Biochemist: What surface does the binder cover on this Ruminococcus thioredoxin? Here are the starting sequences.

Target: MAVKHLTKENFAQELQVPGKHAVVDFYADWCGPCQGMKPILEELSEECPEVAFYKVNVDEQQALAVQFGISSIPTFCFFDGGALVQTVIGAQPKAQLVRVMEGCWMG

Binder: PRFKSEEEFFEALNELAEKYGINFLPPSIYKKMGKTPEEVVEEHKKVIIDPEFIEEAERRLEEYLESMNQ

Predicted complex (target, then binder):
């Protein structure tokens, strides 16, 4: 399953779905730490088909970065039915993202 | 050397932050949120808790603010 681009045009349609679990990766092409996270997110998207994975290019989607108060990248936002339930700042090992995901939705 | 702009300050800070897996967004973005450089640095002390980073970030911020207070 591919990590899909979020934009200001599709954000509500994609995230504001009851019961939907989503992870959003805020990034930029110039961000070295962000590039290391790309393969990790692809792996998670394949391993966790019940979770929707998204990416936001902050240079192209500045309004989304402003809306969520993103002042550094990479930043990972975790959503449950469109509600932001957790934010993780900075590049993380895969296992740490998994632990955060388990904490967000596994109640 | 003194920083001539807020952008130069964050560019220099990013060289330090990158080893902690972080790049700061430029002022052109975070200022739209109403944030000051002081607030951005303060927010990240909770994320990068390494004392060496914190001391250097505060030193560079102080230098920048002094260069702007003629």
């Amino acid at each position: 399953m591919a990590v899909k681009h979020l934009t200001k045009e599709n954000f509500a349609q994609e995230l504001q779905v009851p019961g939907k679990h989503a992870v959003v990766d805020f990034y930029a092409d110039w961000c070295g730490p962000c590039q290391g996270m790309k393969p990790i997110l692809e792996e998670l998207s394949e391993e966790c088909p019940e979770v929707a994975f998204y990416k936001v290019n902050v240079d192209e989607q500045q309004a989304l970065a402003v809306q969520f108060g993103i002042s550094s990248i990479p930043t990972f936002c975790f959503f449950d039915g469109g509600a932001l339930v957790q934010t993780v700042i900075g590049a993380q090992p895969k296992a740490q993202l998994v632990r955060v995901m388990e904490g967000c939705w596994m109640g | 050397p003194r920083f001539k702009s807020e952008e130069e300050f964050f560019e220099a800070l990013n060289e330090l932050a990158e080893k902690y897996g972080i790049n700061f967004l430029p002022p052109s973005i975070y200022k739209k949120m109403g944030k000051t450089p002081e607030e951005v640095v303060e927010e990240h002390k909770k994320v990068i808790i390494d004392p060496e980073f914190i001391e250097e970030a505060e030193r560079r911020l102080e230098e920048y603010l002094e260069s702007m207070n003629q």

Structural biologist: It covers the target's Trp30, Cys31 and Pro33, the loop from Gly69 to Ile73, a helix bearing Gln62 and Val66, and the stretch from Ile89 to Ala91. All structures and binding effects here are computed predictions, not experimental findings.

Biochemist: With that binder as the baseline, what does F24V+L25E do?

Structural biologist: It brings a large predicted loss, with no reliable placement on the target. The binder's loop residue Phe24 only grazes the surface, while Leu25 lies against target Trp30, Ile70, Ser71 and Ile73. A charge probably suits that greasy patch poorly, but either substitution could be responsible.

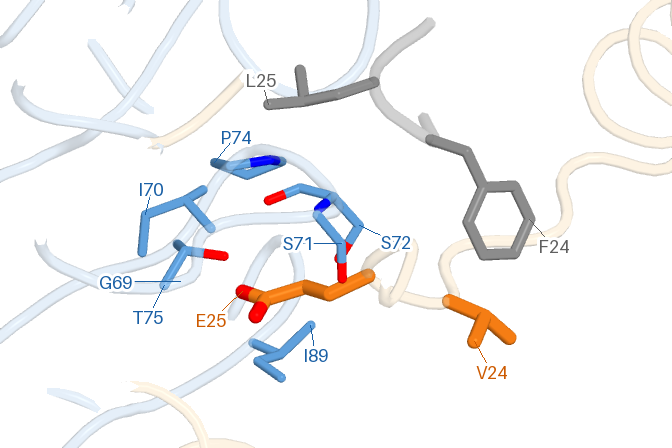
F24V+L25E laid onto the earlier pose near target Ile70, Ser71 and Ser72, with old side chains gray, new ones orange and target residues blue. Each close-up shows one of several predicted models, with close polar atoms joined by dashes; a bond that most other predictions lack is treated as absent in the text.

Biochemist: And N23F?

Structural biologist: The prediction is essentially unchanged. Like asparagine, phenylalanine at this loop position touches target Trp30, Cys31 and Pro33 and keeps a backbone hydrogen bond to Ile73.

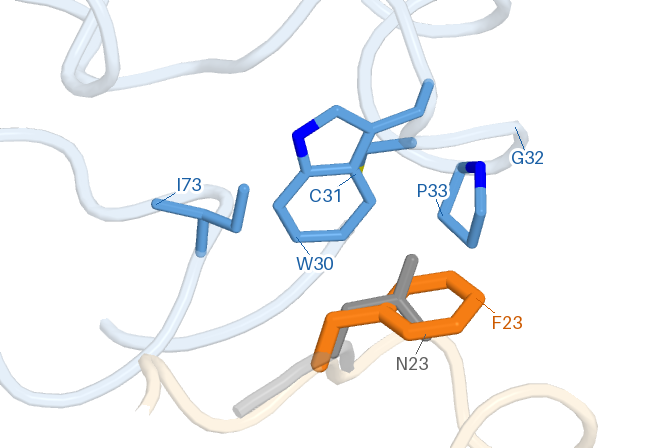
N23F beside target Trp30, Cys31, Pro33 and Ile73.

Biochemist: How does F24W+M33R fare?

Structural biologist: It underperforms badly in silico, and its pose is uncertain. Met33, in the binder's second helix, normally rests on target Val66, Gly69 and Ile70. Charge there or extra bulk at 24 might interfere; this mutant cannot separate them.

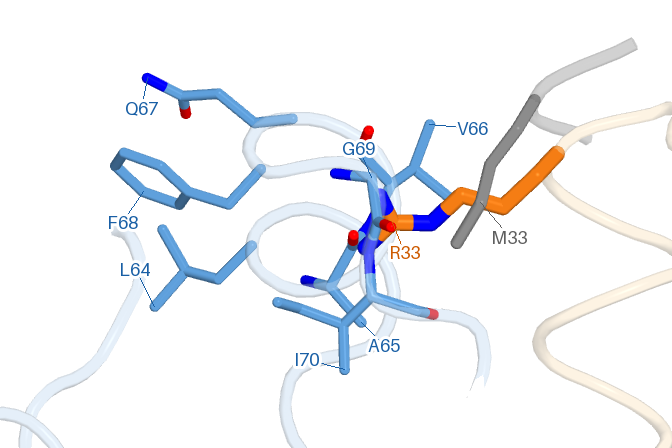
M33R laid onto the earlier pose near target Val66, Gly69 and Ile70.

Biochemist: What about N23Y?

Structural biologist: It performs about like the baseline in silico. Tyrosine loses target Pro33 but retains Trp30, Cys31 and the bond to Ile73. That backbone bond may matter more than which side chain sits here.

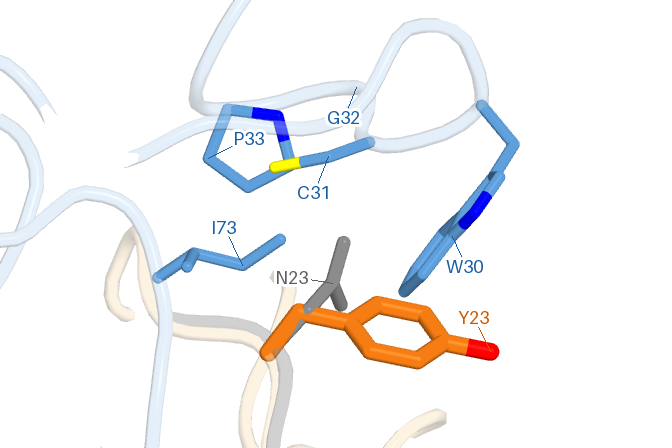
N23Y near target Trp30, Cys31 and Ile73.

Biochemist: And I22G?

Structural biologist: That mutant is predicted to bind worse and cannot be placed reliably. The binder's Ile22 rests on target Ile89 and Gly90. Glycine removes that hydrophobic side chain and probably loosens the loop.

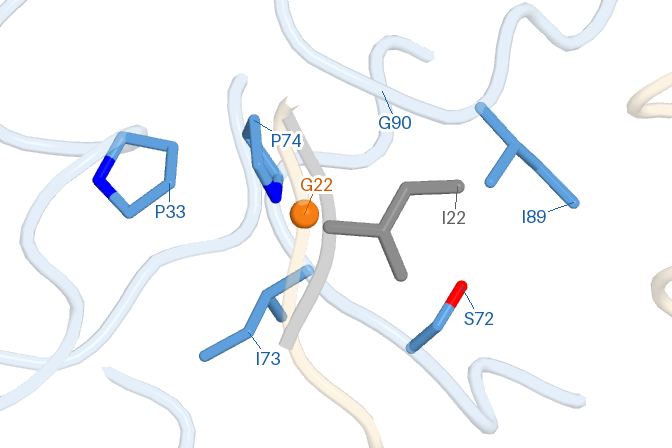
I22G near target Ile89 and Gly90.

Biochemist: What happens with E18S+M33H?

Structural biologist: There is no clear predicted change. In the binder's first helix, serine scarcely reaches target Pro33, which glutamate contacted. Histidine gives up target Ile70 but hydrogen-bonds to the Val66 backbone, so the effects may offset each other. Our baseline remains the starting binder.

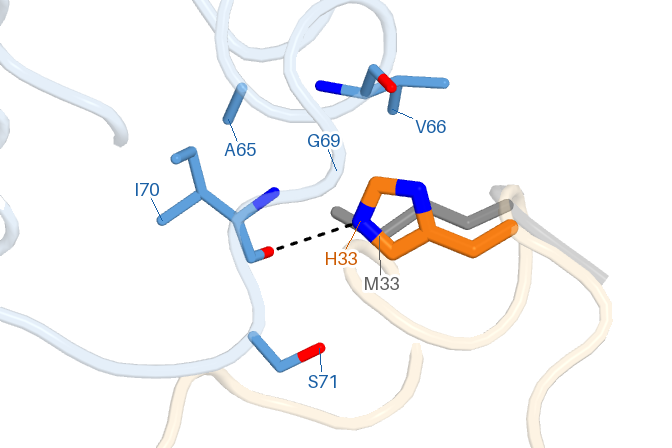
M33H beside target Val66, Gly69 and Ile70.

Biochemist: How about F24D+H44F?

Structural biologist: The predicted loss is large, with no dependable pose. His44, in the binder's third helix, hydrogen-bonds to target Ser72, which a phenylalanine side chain cannot do. Aspartate also replaces a hydrophobic ring with a charge, so both substitutions are suspects.

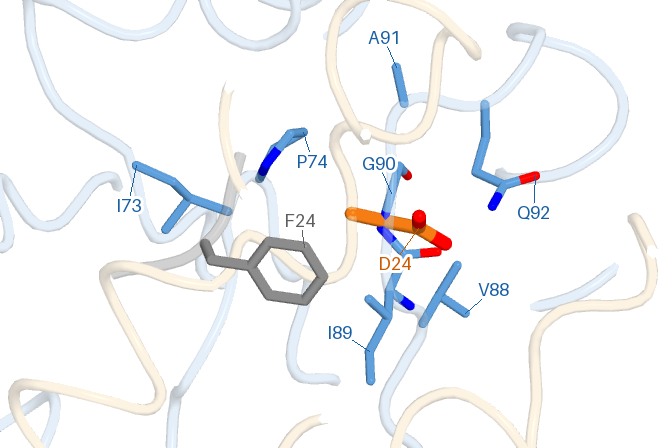
F24D laid onto the earlier pose near target Ile73, Pro74 and Ile89.

Biochemist: What does V47R do?

Structural biologist: It gives a predicted gain and becomes the baseline. From the third helix, arginine still touches target Ile89, plausibly through its hydrocarbon stem. Binder Tyr30 gains a hydrogen bond to the target's Ser71 backbone, Leu25 loses its own, and Ile22 picks up target Ser72. The benefit may come from this resettling.

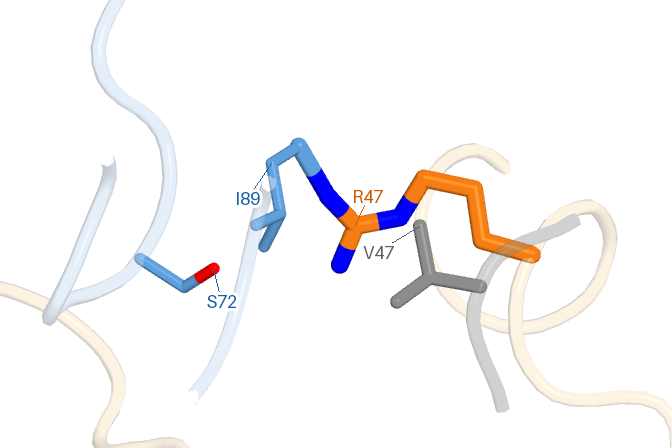
V47R beside target Ser72 and Ile89.

Biochemist: And P26R on that baseline?

Structural biologist: It is predicted to bind much worse, with no trustworthy pose. The binder's loop residue Pro26 lies against target Trp30, and prolines often stack well on aromatic rings. That contact or the loop's rigidity might be missed in this background.

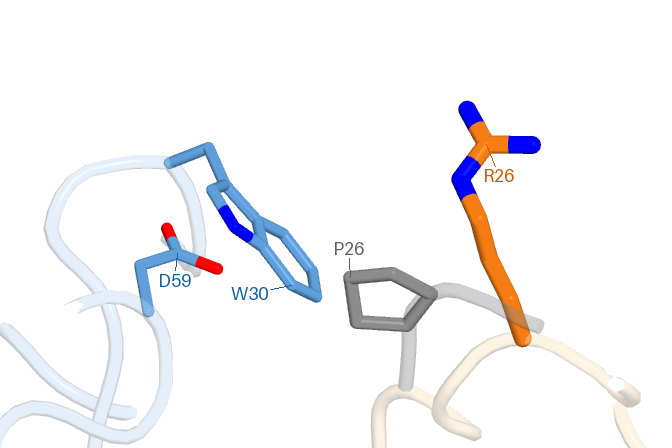
P26R near target Trp30 and Asp59.

Biochemist: What of E18S+N23V?

Structural biologist: The pair underperforms in silico. Serine again draws back from target Pro33, while valine touches it and preserves the backbone bond to Ile73. Binder Tyr30 loses its hold on target Ser71, which may contribute, though neither substitution can be singled out.

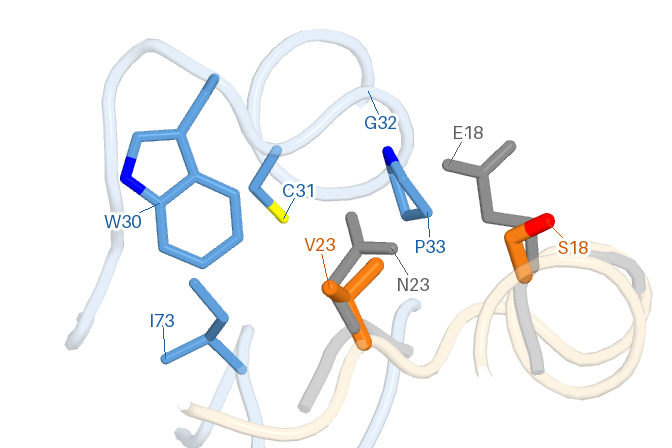
E18S+N23V, with target Trp30, Cys31, Pro33 and Ile73.

Biochemist: And F24Y?

Structural biologist: A predicted loss follows. Both rings only brush the target, but binder Tyr30 lets go of target Ser71, and Ile22 of Ser72. Perhaps Phe24 supports the binder's loop in a way even an added hydroxyl disturbs.

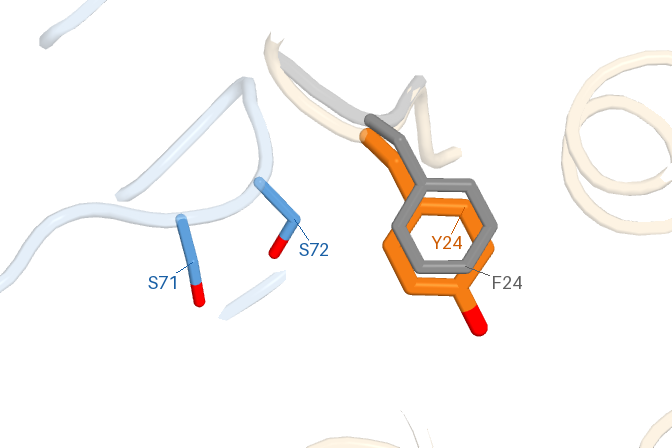
F24Y near target Ser71 and Ser72.

Biochemist: How does I22A do?

Structural biologist: It underperforms heavily in silico, leaving the pose unresolved. The baseline's Ile22 touches target Ser72, and alanine, like glycine, is probably too small to fill that space.

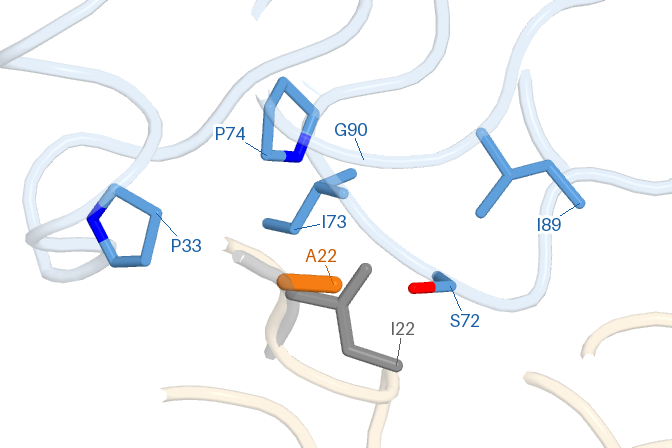
I22A near target Ser72, Pro74 and Ile89.

Biochemist: And I22F?

Structural biologist: This is a large predicted gain, and the baseline now carries I22F+V47R. Phenylalanine keeps the contact with target Ser72. Binder Arg47 now hydrogen-bonds to that serine and Ser28 to target Gln62, although Lys35 and Glu43 lose bonds to target Ser71. Considering the glycine and alanine results, hydrophobic bulk seems to seat this loop.

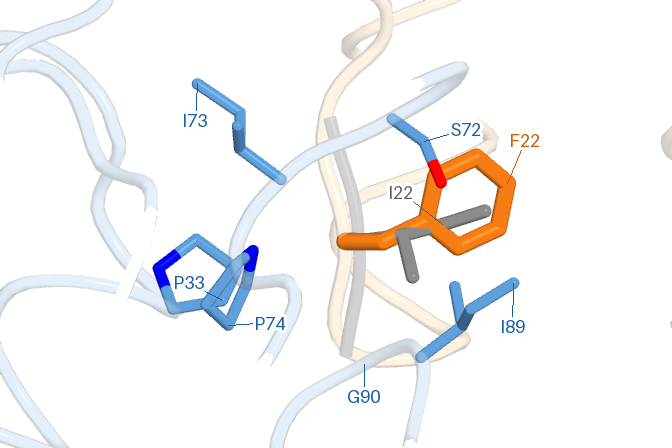
I22F near target Ser72, Pro74 and Ile89.

Biochemist: What does L13K+P26R give?

Structural biologist: Predicted binding is much worse, and the placement is unreliable. Leu13, in the binder's first helix, has no stable target contact, so lysine might act through the fold. Replacing Pro26 beside target Trp30 could also account for it.

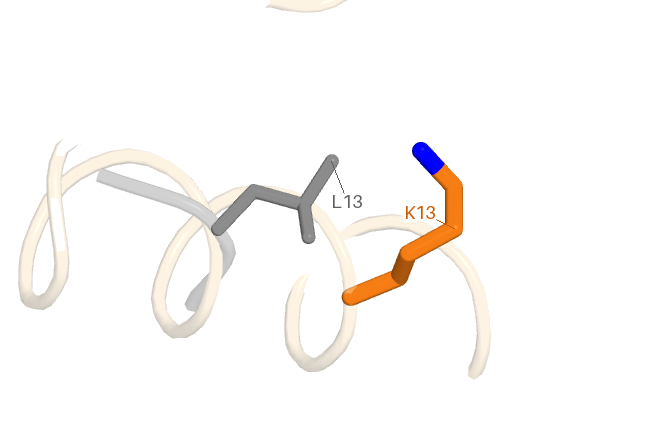
L13K laid onto the earlier pose, with no target residue close enough to draw.

Biochemist: And P26R+M68Q?

Structural biologist: It suffers a large predicted loss. Arg26 trades proline's contact with target Trp30 for a salt bridge to Asp59, while binder Leu25 loses target Ile70 and Arg47 its bond to Ser72. Position 68, in the fourth helix, makes no lasting target contact with either side chain. The salt bridge is apparently not enough.

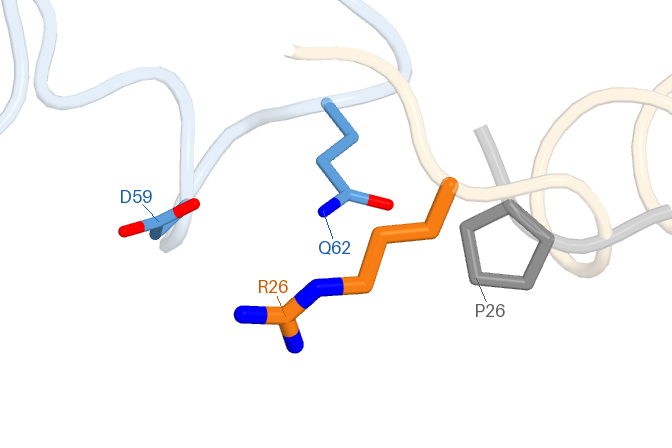
P26R near target Asp59 and Gln62, with the old binder laid onto the new pose.

Biochemist: What about P26R alone, with Phe22 present?

Structural biologist: It falls far below the baseline in silico, without a credible pose. Removing the proline from beside target Trp30 is therefore enough for a loss, even without L13K or M68Q.

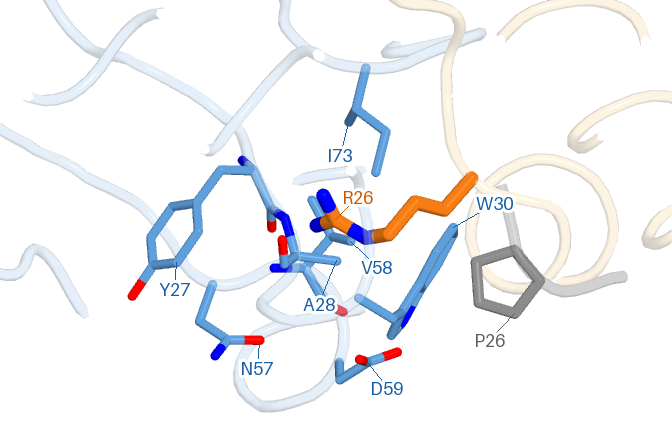
P26R laid onto the earlier pose near target Trp30, Val58 and Asp59.

Biochemist: How does R60L fare?

Structural biologist: The mutant is predicted to bind much worse. Neither side chain at this position in the binder's fourth helix touches the target consistently. Binder Ser28 loses its bond to target Gln62 and Ile29 leaves Val58, while other contacts form. Any effect is presumably indirect.

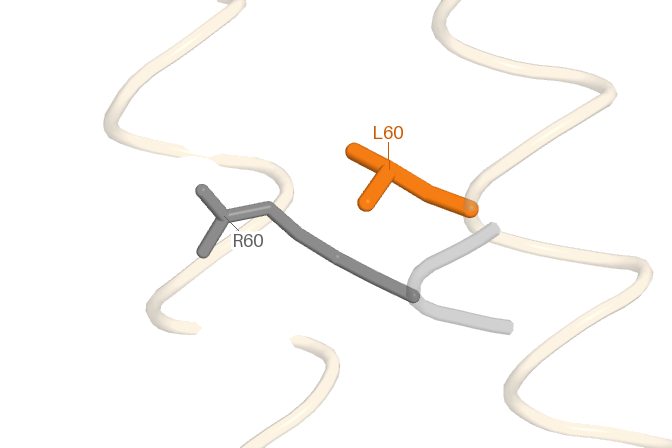
R60L, with no target residue close enough to draw.

Biochemist: And K32S?

Structural biologist: It produces a large predicted loss. Lys32, in the binder's second helix, lies against target Val66, which serine hardly reaches. The long hydrocarbon part of lysine may provide useful cover there.

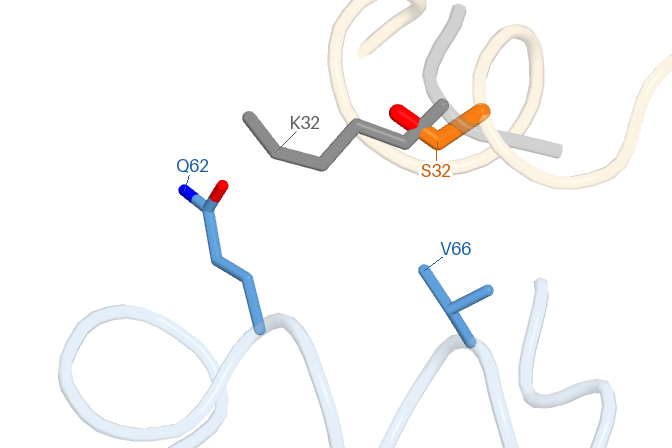
K32S near target Gln62 and Val66.

Biochemist: What happens with P26R+R60L?

Structural biologist: It outperforms the baseline in silico and replaces it, although each substitution alone was a large predicted loss. Arg26 now both lies against target Trp30 and forms a salt bridge with Asp59, and binder Glu43 regains its bond to target Ser71. Keeping the tryptophan contact while adding the charge pair may help. Leu60 still makes no steady target contact, and the contacts do not explain why the substitutions need each other.

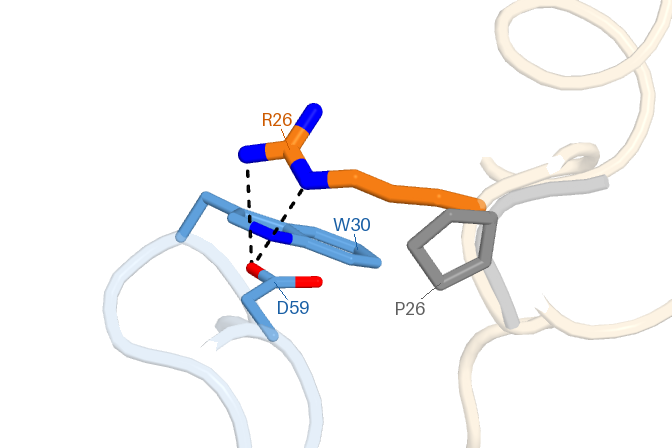
P26R beside target Trp30 and Asp59.

Biochemist: Which design comes out best overall?

Structural biologist: The one carrying I22F+P26R+V47R+R60L, with a confidently modelled interface and a large predicted gain over the start.

Its sequence is: PRFKSEEEFFEALNELAEKYGFNFLRPSIYKKMGKTPEEVVEEHKKRIIDPEFIEEAERLLEEYLESMNQ

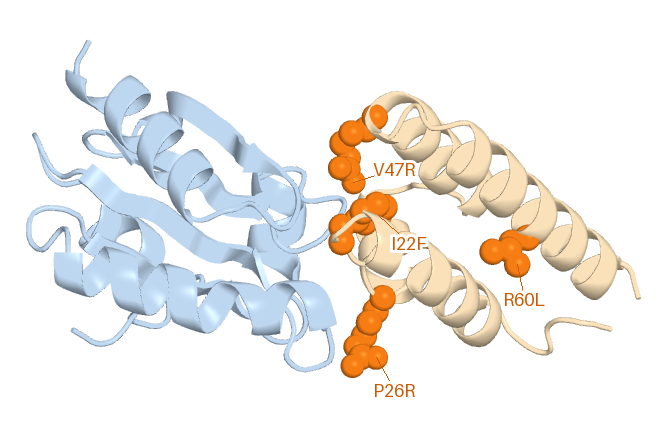
The final complex, with the target pale blue, the binder pale orange and side chains that differ from the start as orange spheres.

Biochemist: So what does this target want from a binder?

Structural biologist: The predictions favor a loop that makes backbone hydrogen bonds from binder Gly21 to target Ala91 and from Asn23 to target Ile73. Binder position 22 wants a large hydrophobic side chain, phenylalanine being the best tried, while 23 tolerates aromatics. Phe24 and the hydrophobic Leu25 are best retained, though Leu25 was never changed alone.

Around that loop, they favor arginine at 47 by target Ile89 and Ser72, a long side chain at 32 near target Gln62 and Val66, and hydrogen-bonding partners for target Ser71, supplied by binder Tyr30, Glu43 and His44. Arginine at 26, against target Trp30 and Asp59, is favored only alongside Leu60. Avoid shrinking binder positions 22 or 32, replacing Phe24, or making either P26R or R60L without the other.